Biochemist: The target is a pyridoxamine 5'-phosphate oxidase family protein from Ruminococcus sp. YH-rum2234.

Target sequence: MKEVYEFLKNCGTFYLATEENGQPHVRPFGAVCEFEGKLYIVTNNQKKVYRQMLKNGKVEICGMNNGKWIRVEGTVKEDLRREARVAMMENNTAALSSMYSVDDNLMTVLYFEGGTATIYSFTEEPKVIKM

Starting nanobody: QVQLVESGGGLVQSGDSLRLSCTASGRISDILLIGWYRQAPGKRRELVADITDKGYIYYADSVKGRFTISRDNTKDTVYLQMNSLKPEDTAVYYCNAVLSSNRKQYWGKGTQVTVSS

Predicted structure:
């Protein structure tokens, strides 16, 4: 878990894929945190991506850094607890504080419940990490 | 299972208002999302507005500030108040619900809204 988090953090921008009625959708994401041994992402509960993840939590993340890339596949679930939102904000204050507050009824965090991360390069065998 | 029945469609003029209703029956306590899609001739069905079981609301950009979704206190009826209607809002409007237990979508038969210039 720590290696997956650090890879995504160092990407800066990564890309989240979701599905709606058989159609994939992809957009950039920029914030990630590790909390209670799980990987967390953050979104706005007024966005289509939030509805997509509520309907089907199966997602994939892709991020590239220094000639390597990661694919993280798994199922996400919403965490309703305030302390999870606080952890995300504290770990990403510069990126998030102008957009959200932890009690705004807008900021929503989701975590990967299990899953598989694979780190690729052009020169080495892929490294598989169970989450 | 959930059954959804829409009402309130009709023919109106540009600038008019209409209020759509969707009445749900069956396993209504299991509804995770309920709301409205629309489909104009030759176009894909698009999400207009929905409300989650926690009260979080989505609006499509094309309707923000003009349409308001609400759900009654018994949670069996969802309304779409459509103000400042434009010819571009002409479509069949479908009620849609997603159940928490199975994540399956349920659809009403639709109600026609026609906005003349």
């Amino acid at each position: 878990m720590k290696e997956v988090y650090e890879f995504l953090k160092n990407c800066g921008t990564f890309y989240l894929a979701t599905e709606e009625n058989g159609q994939p959708h992809v957009r950039p994401f920029g914030a990630v945190c590790e909390f209670e041994g799980k990987l967390y992402i953050v979104t706005n509960n007024q966005k289509k991506v939030y509805r997509q993840m509520l309907k089907n939590g199966k997602v994939e993340i892709c991020g590239m850094n220094n000639g390597k890339w990661i694919r993280v596949e798994g199922t996400v679930k919403e965490d309703l607890r305030r302390e999870a939102r606080v952890a995300m904000m504290e770990n990403n204050t510069a990126a998030l504080s102008s957009m959200y507050s932890v009690d705004d009824n807008l900021m929503t965090v989701l975590y990967f419940e299990g899953g598989t991360a694979t780190i690729y390069s052009f020169t080495e065998e892929p490294k598989v990490i169970k989450m | 299972q959930v059954q959804l029945v829409e009402s309130g469609g009709g023919l109106v003029q540009s600038g008019d208002s209409l209020r759509l209703s969707c009445t749900a029956s069956g396993r209504i306590s299991d509804i995770l999302l309920i709301g409205w899609y629309r489909q104009a001739p030759g176009k894909r069905r698009e999400l207009v507005a929905d409300i989650t079981d926690k009260g979080y609301i989505y609006y499509a950009d094309s309707v923000k500030g003009r349409f308001t979704i609400s759900r009654d206190n018994t949670k069996d009826t969802v309304y779409l108040q459509m103000n400042s209607l434009k010819p571009e809002d002409t479509a069949v409007y479908y009620c849609n619900a997603v159940l928490s237990s199975n994540r399956k979508q349920y659809w009403g038969k639709g109600t026609q809204v026609t906005v003349s210039s």

Structural biologist: All structures and binding effects here are computed rather than measured, so they may be mistaken.

Biochemist: Numbering sequentially along each chain, take Y56F in CDR2. The binder's Tyr56 packs against the target's Asn45 and Tyr50 and makes a backbone hydrogen bond with Arg51. What happens without its hydroxyl?

Structural biologist: The mutation is predicted to be neutral. Phenylalanine keeps the packing and the hydrogen bond, so the hydroxyl seems to contribute little. The parent sequence is unchanged.

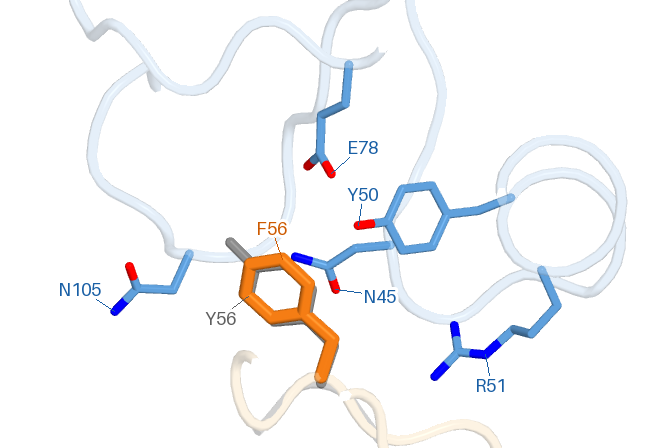
Y56F beside target Asn45, Tyr50 and Arg51, with the old side chain in gray, the new one in orange and target residues in blue. The close-ups each come from a single predicted structure, whose polar contacts are dashed; the text follows the consensus of the predictions, so the two can differ.

Biochemist: Also in CDR2, Asp50 lies against Arg51 on a target helix and forms a salt bridge with it. How does D50F fare?

Structural biologist: It is a large predicted loss, and the model cannot place the nanobody reliably. Probably a bulky, uncharged ring is a poor substitute for a small carboxylate facing arginine.

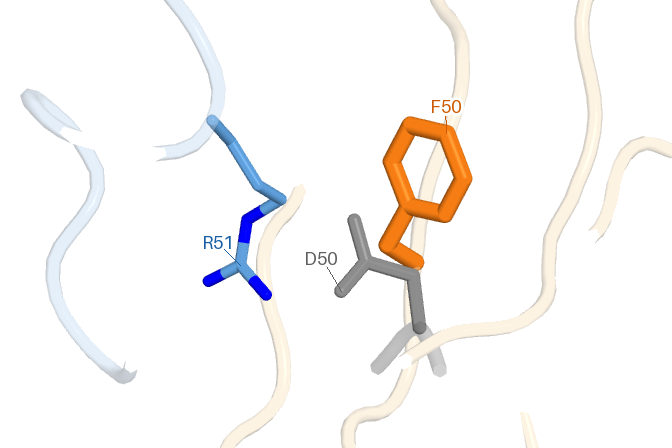
D50F with the target's Arg51.

Biochemist: What about N96D, in CDR3? Asn96 has no consistent contact with the target.

Structural biologist: That is predicted to be beneficial, and the variant becomes the parent sequence. Asp96 forms a salt bridge with the target's Lys55, on the same helix as Arg51. Adding a negative charge with almost no change in size likely explains the gain. Meanwhile, the binder's Leu33 picks up packing against target Leu54, and its Gln105 loses a hydrogen bond to target Asn21.

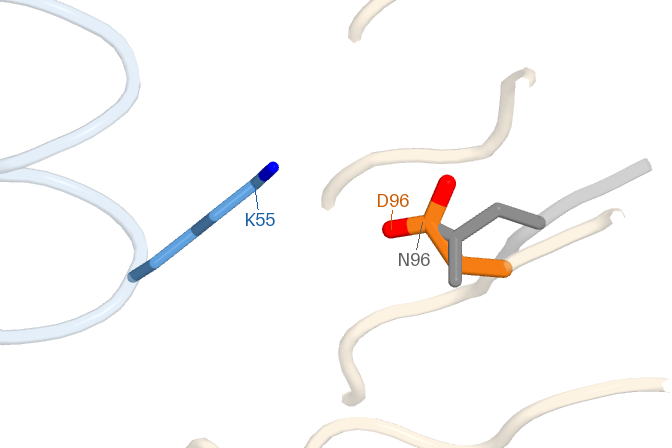
N96D with the target's Lys55.

Biochemist: In CDR1, Leu32 rests on the target's Leu54. What does L32I do?

Structural biologist: The calculation disfavors it, so leucine stays. Ile32 only grazes Leu54, and the neighboring Leu33 loses its packing there too. Isoleucine is similarly hydrophobic but branches nearer the backbone, which may spoil the fit.

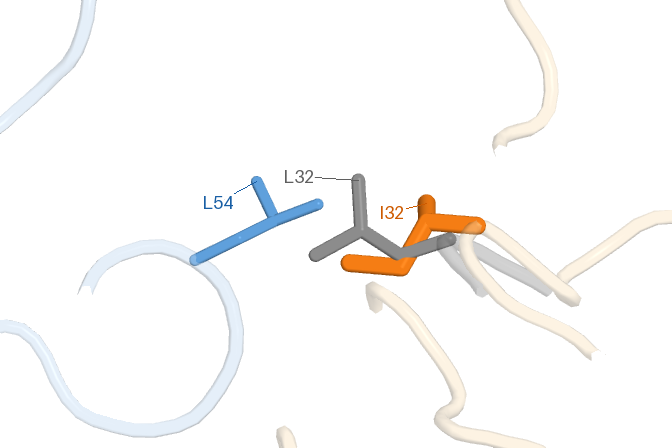
L32I with the target's Leu54.

Biochemist: The binder's Lys54, in CDR2, packs against Leu80 in a target loop. And K54Q?

Structural biologist: The model sees no real difference, and the mutation is not adopted. Glutamine also packs against Leu80, suggesting that this contact doesn't need a positive charge.

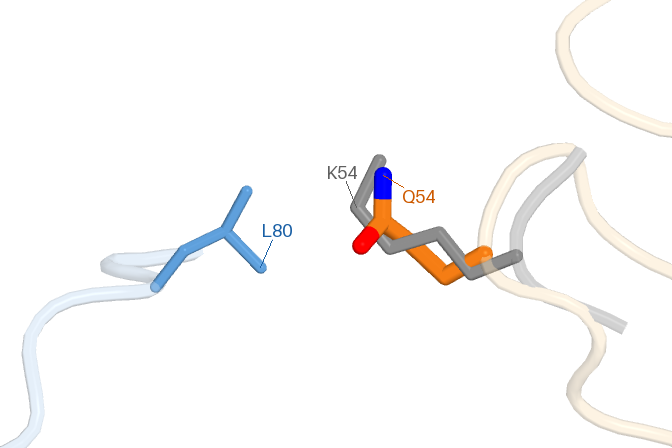
K54Q with the target's Leu80.

Biochemist: Ile57, in the same loop, just brushes the target's Gln46 and Arg51. How does I57L compare?

Structural biologist: It is about as likely to bind, by the model. Leu57 gains a backbone hydrogen bond with Arg51, but this brings no clear predicted benefit, and the parent sequence keeps isoleucine.

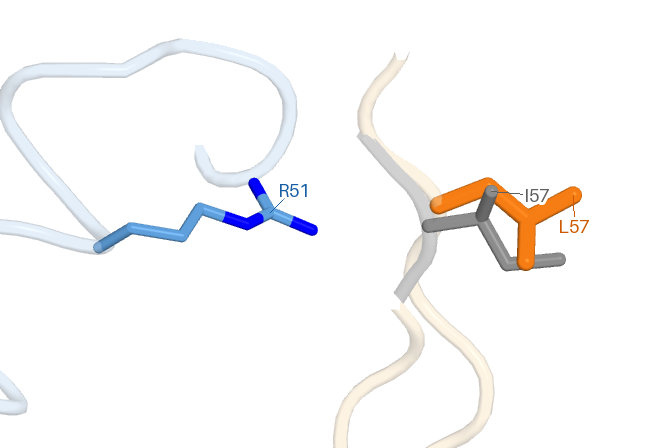
I57L with the target's Arg51.

Biochemist: Y56E replaces the tyrosine that packs on target Asn45 and Tyr50 and has the backbone hydrogen bond with Arg51. What is the result?

Structural biologist: It is predicted to be neutral and isn't carried forward. Yet Glu56 gives up those contacts and only skims target Gln46, while the binder's Lys54 loses its packing on Leu80. The contacts don't explain this tolerance, but the ring appears dispensable.

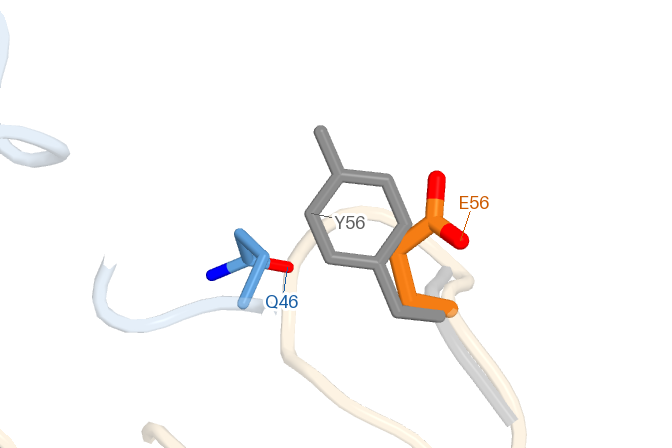
Y56E near the target's Gln46, with the old binder overlaid on the new pose.

Biochemist: In CDR3, Arg103 hydrogen-bonds to the backbone of the target's Leu54. What comes of R103V?

Structural biologist: The variant is far less likely to bind, by the model, and no dependable pose emerges. Valine is short and has no side-chain donor, so it presumably cannot replace arginine's link to the helix backbone.

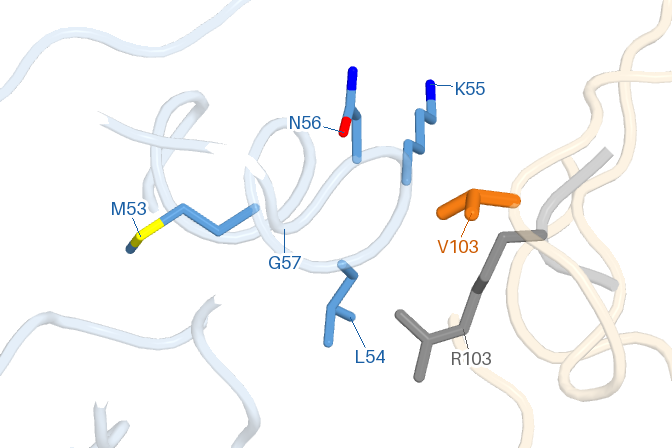
R103V overlaid on the parent's pose, near target Met53, Leu54, Lys55, Asn56 and Gly57.

Biochemist: And R103F, putting an aromatic ring in place of the arginine bonded to that Leu54 backbone?

Structural biologist: Another large predicted loss, again with the binding geometry uncertain. Since both a small and a large hydrophobic residue are disfavored, bulk alone seems insufficient. Arginine's hydrogen bonding, perhaps with its charge and reach, probably matters, and it stays.

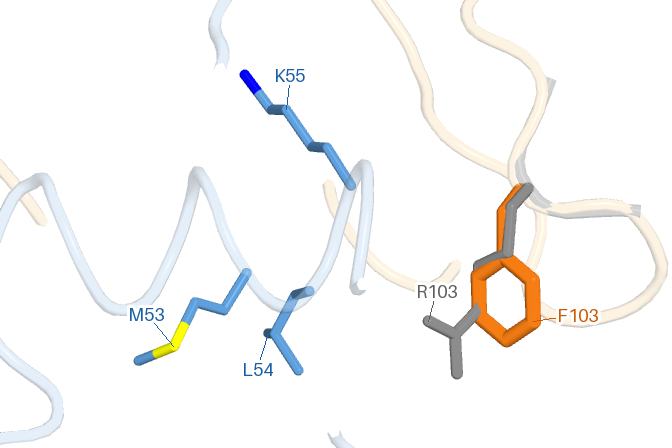
R103F overlaid on the parent's pose, near target Met53, Leu54 and Lys55.

Biochemist: Gln105, also in CDR3, now has only glancing contact with the target's Asn21 and Lys55. What about Q105E?

Structural biologist: The calculation has no clear preference, so glutamine remains. Glu105 forms a salt bridge with Lys55, while the binder's Leu33 loses its packing on target Leu54. Those changes may cancel, or a lysine already paired with Asp96 may gain little from another acid.

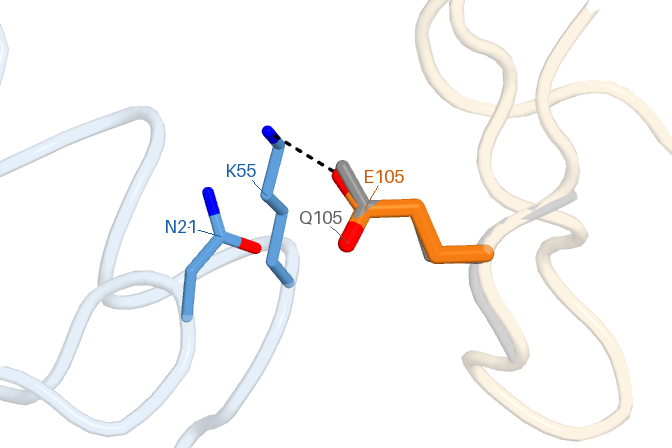
Q105E with the target's Asn21 and Lys55.

Biochemist: Leu33 in CDR1 sits against the target's Arg51, Leu54 and Lys55. How does L33K do?

Structural biologist: It is predicted to be strongly deleterious and is dropped. The model settles on no trustworthy pose. Lysine would put a positive charge between basic target side chains in place of hydrophobic packing, so repulsion is a plausible cause.

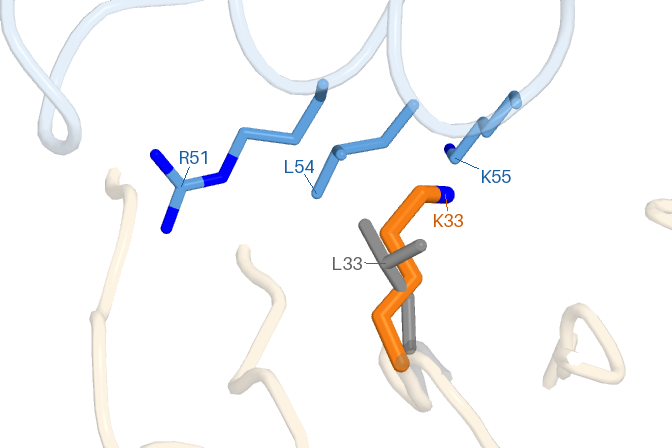
L33K overlaid on the parent's pose, with target Arg51, Leu54 and Lys55.

Biochemist: And L33I, at that same leucine against Arg51, Leu54 and Lys55?

Structural biologist: This is a large predicted gain, and it joins N96D in the parent sequence. Ile33 packs on Arg51 and Lys55, though no longer on Leu54. Elsewhere, the binder's Arg103 adds hydrogen bonds to the backbone of target Met53 and Val76, and framework Trp107 packs against target Asn21. Isoleucine may suit the aliphatic stems of the basic residues while letting the nanobody seat itself better, so part of the benefit could be indirect.

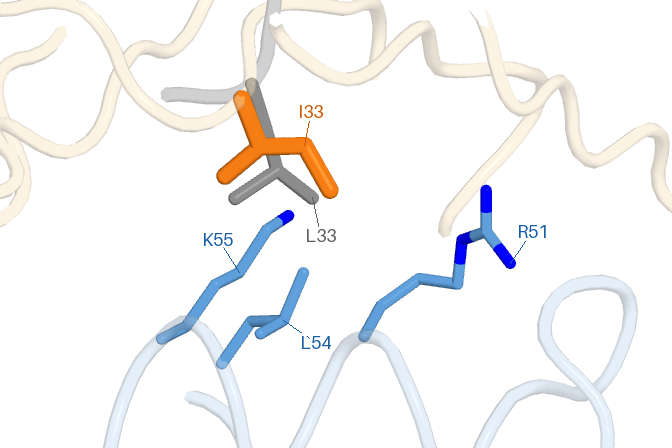
L33I with the target's Arg51, Leu54 and Lys55.

Biochemist: Q105N shortens the glutamine that lightly touches target Asn21 and Lys55. What does the model say?

Structural biologist: It predicts a loss, so Gln105 is retained. Asn105 only brushes Asn21, and the binder's Arg103 loses its hydrogen bonds to the Met53 and Val76 backbone. The longer side chain may help position CDR3, which would fit with glutamate, of the same length, being tolerated earlier.

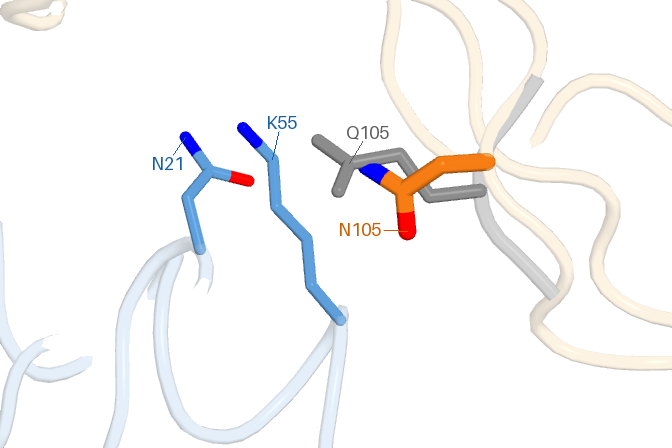
Q105N with the target's Asn21 and Lys55.

Biochemist: Asp50 still has its packing and salt bridge with the target's Arg51. What about D50Y?

Structural biologist: The calculation strongly disfavors it, and aspartate stays. The tyrosine packs on Arg51, but the salt bridge is gone and the nanobody adopts a different pose. As with phenylalanine, the lost charge, the added bulk or both could be responsible.

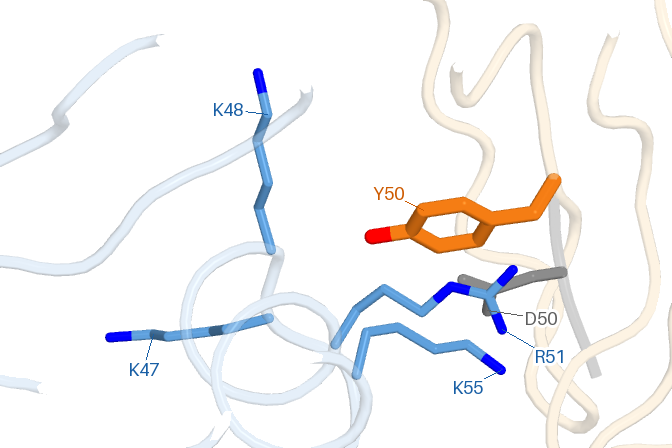
D50Y with the target's Lys47, Lys48, Arg51 and Lys55.

Biochemist: The binder's Lys54 packs on target Leu80 in this parent sequence too. What does K54Q do alongside Ile33?

Structural biologist: Here it is favored by the calculation and is carried forward. Gln54 packs on Leu80 just as lysine does, so the contacts don't account for the gain. Shedding a positive charge near a basic surface might help, but the same mutation is predicted to be neutral with Leu33. Its effect may depend on that background.

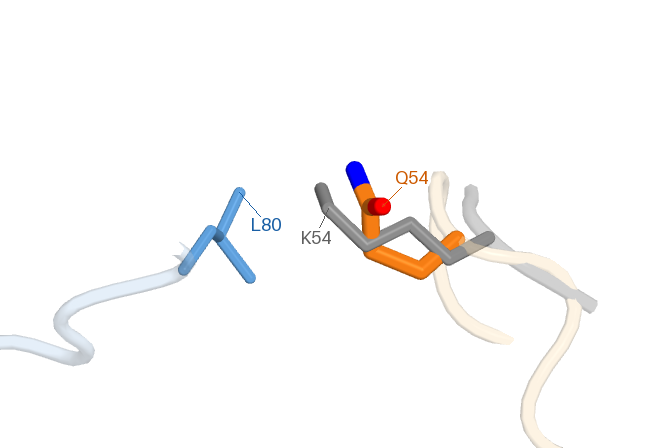
K54Q with the target's Leu80.

Biochemist: Which design comes out best overall?

Structural biologist: The one combining L33I, K54Q and N96D. It is far more likely to bind than the starting nanobody, by the model, and its interface is confidently predicted.

Final sequence: QVQLVESGGGLVQSGDSLRLSCTASGRISDILIIGWYRQAPGKRRELVADITDQGYIYYADSVKGRFTISRDNTKDTVYLQMNSLKPEDTAVYYCDAVLSSNRKQYWGKGTQVTVSS

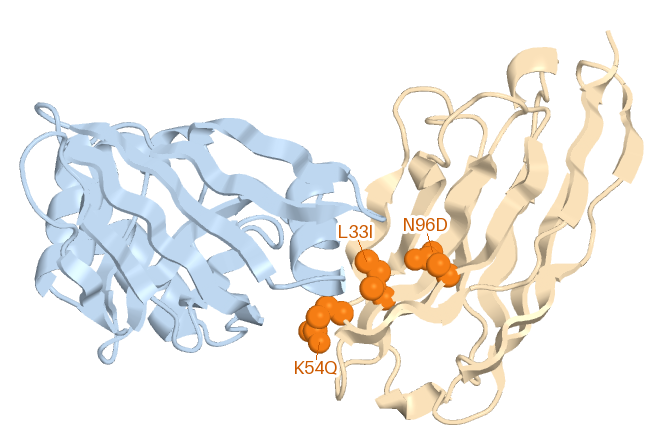
The whole final complex, with the target in pale blue, the binder in pale orange and side chains that differ from the start as orange spheres.

Biochemist: So what does this target want from a binder?

Structural biologist: The predictions favor a binder that complements the helix bearing Arg51, Leu54 and Lys55 in both charge and shape. Small acidic residues suit binder positions 50 and 96: in the final model, Asp50 pairs with Arg51 and Lys55, and Asp96 with Lys55. Hydrophobic shape matters position by position, with leucine preferred at 32, against Leu54, and isoleucine at 33, against Arg51 and Lys55. Arginine is favored at 103, where it hydrogen-bonds to the target backbone at Met53, Leu54 and Val76.

Around that core, the calculation prefers glutamine at binder position 54 once Ile33 is present, and a side chain of glutamine's length at 105. Positions 56 and 57 tolerate the substitutions tried. The binder's Tyr58 and Val98 also pack on the helix, while its framework Tyr37, Arg44 and Trp107 reach the target's Glu20, Gln23 and Asn21 respectively, but no variant tests their importance.

The predictions argue most strongly against aromatic rings at 50, lysine at 33 and hydrophobic replacements for Arg103, and less strongly against isoleucine at 32 or asparagine at 105.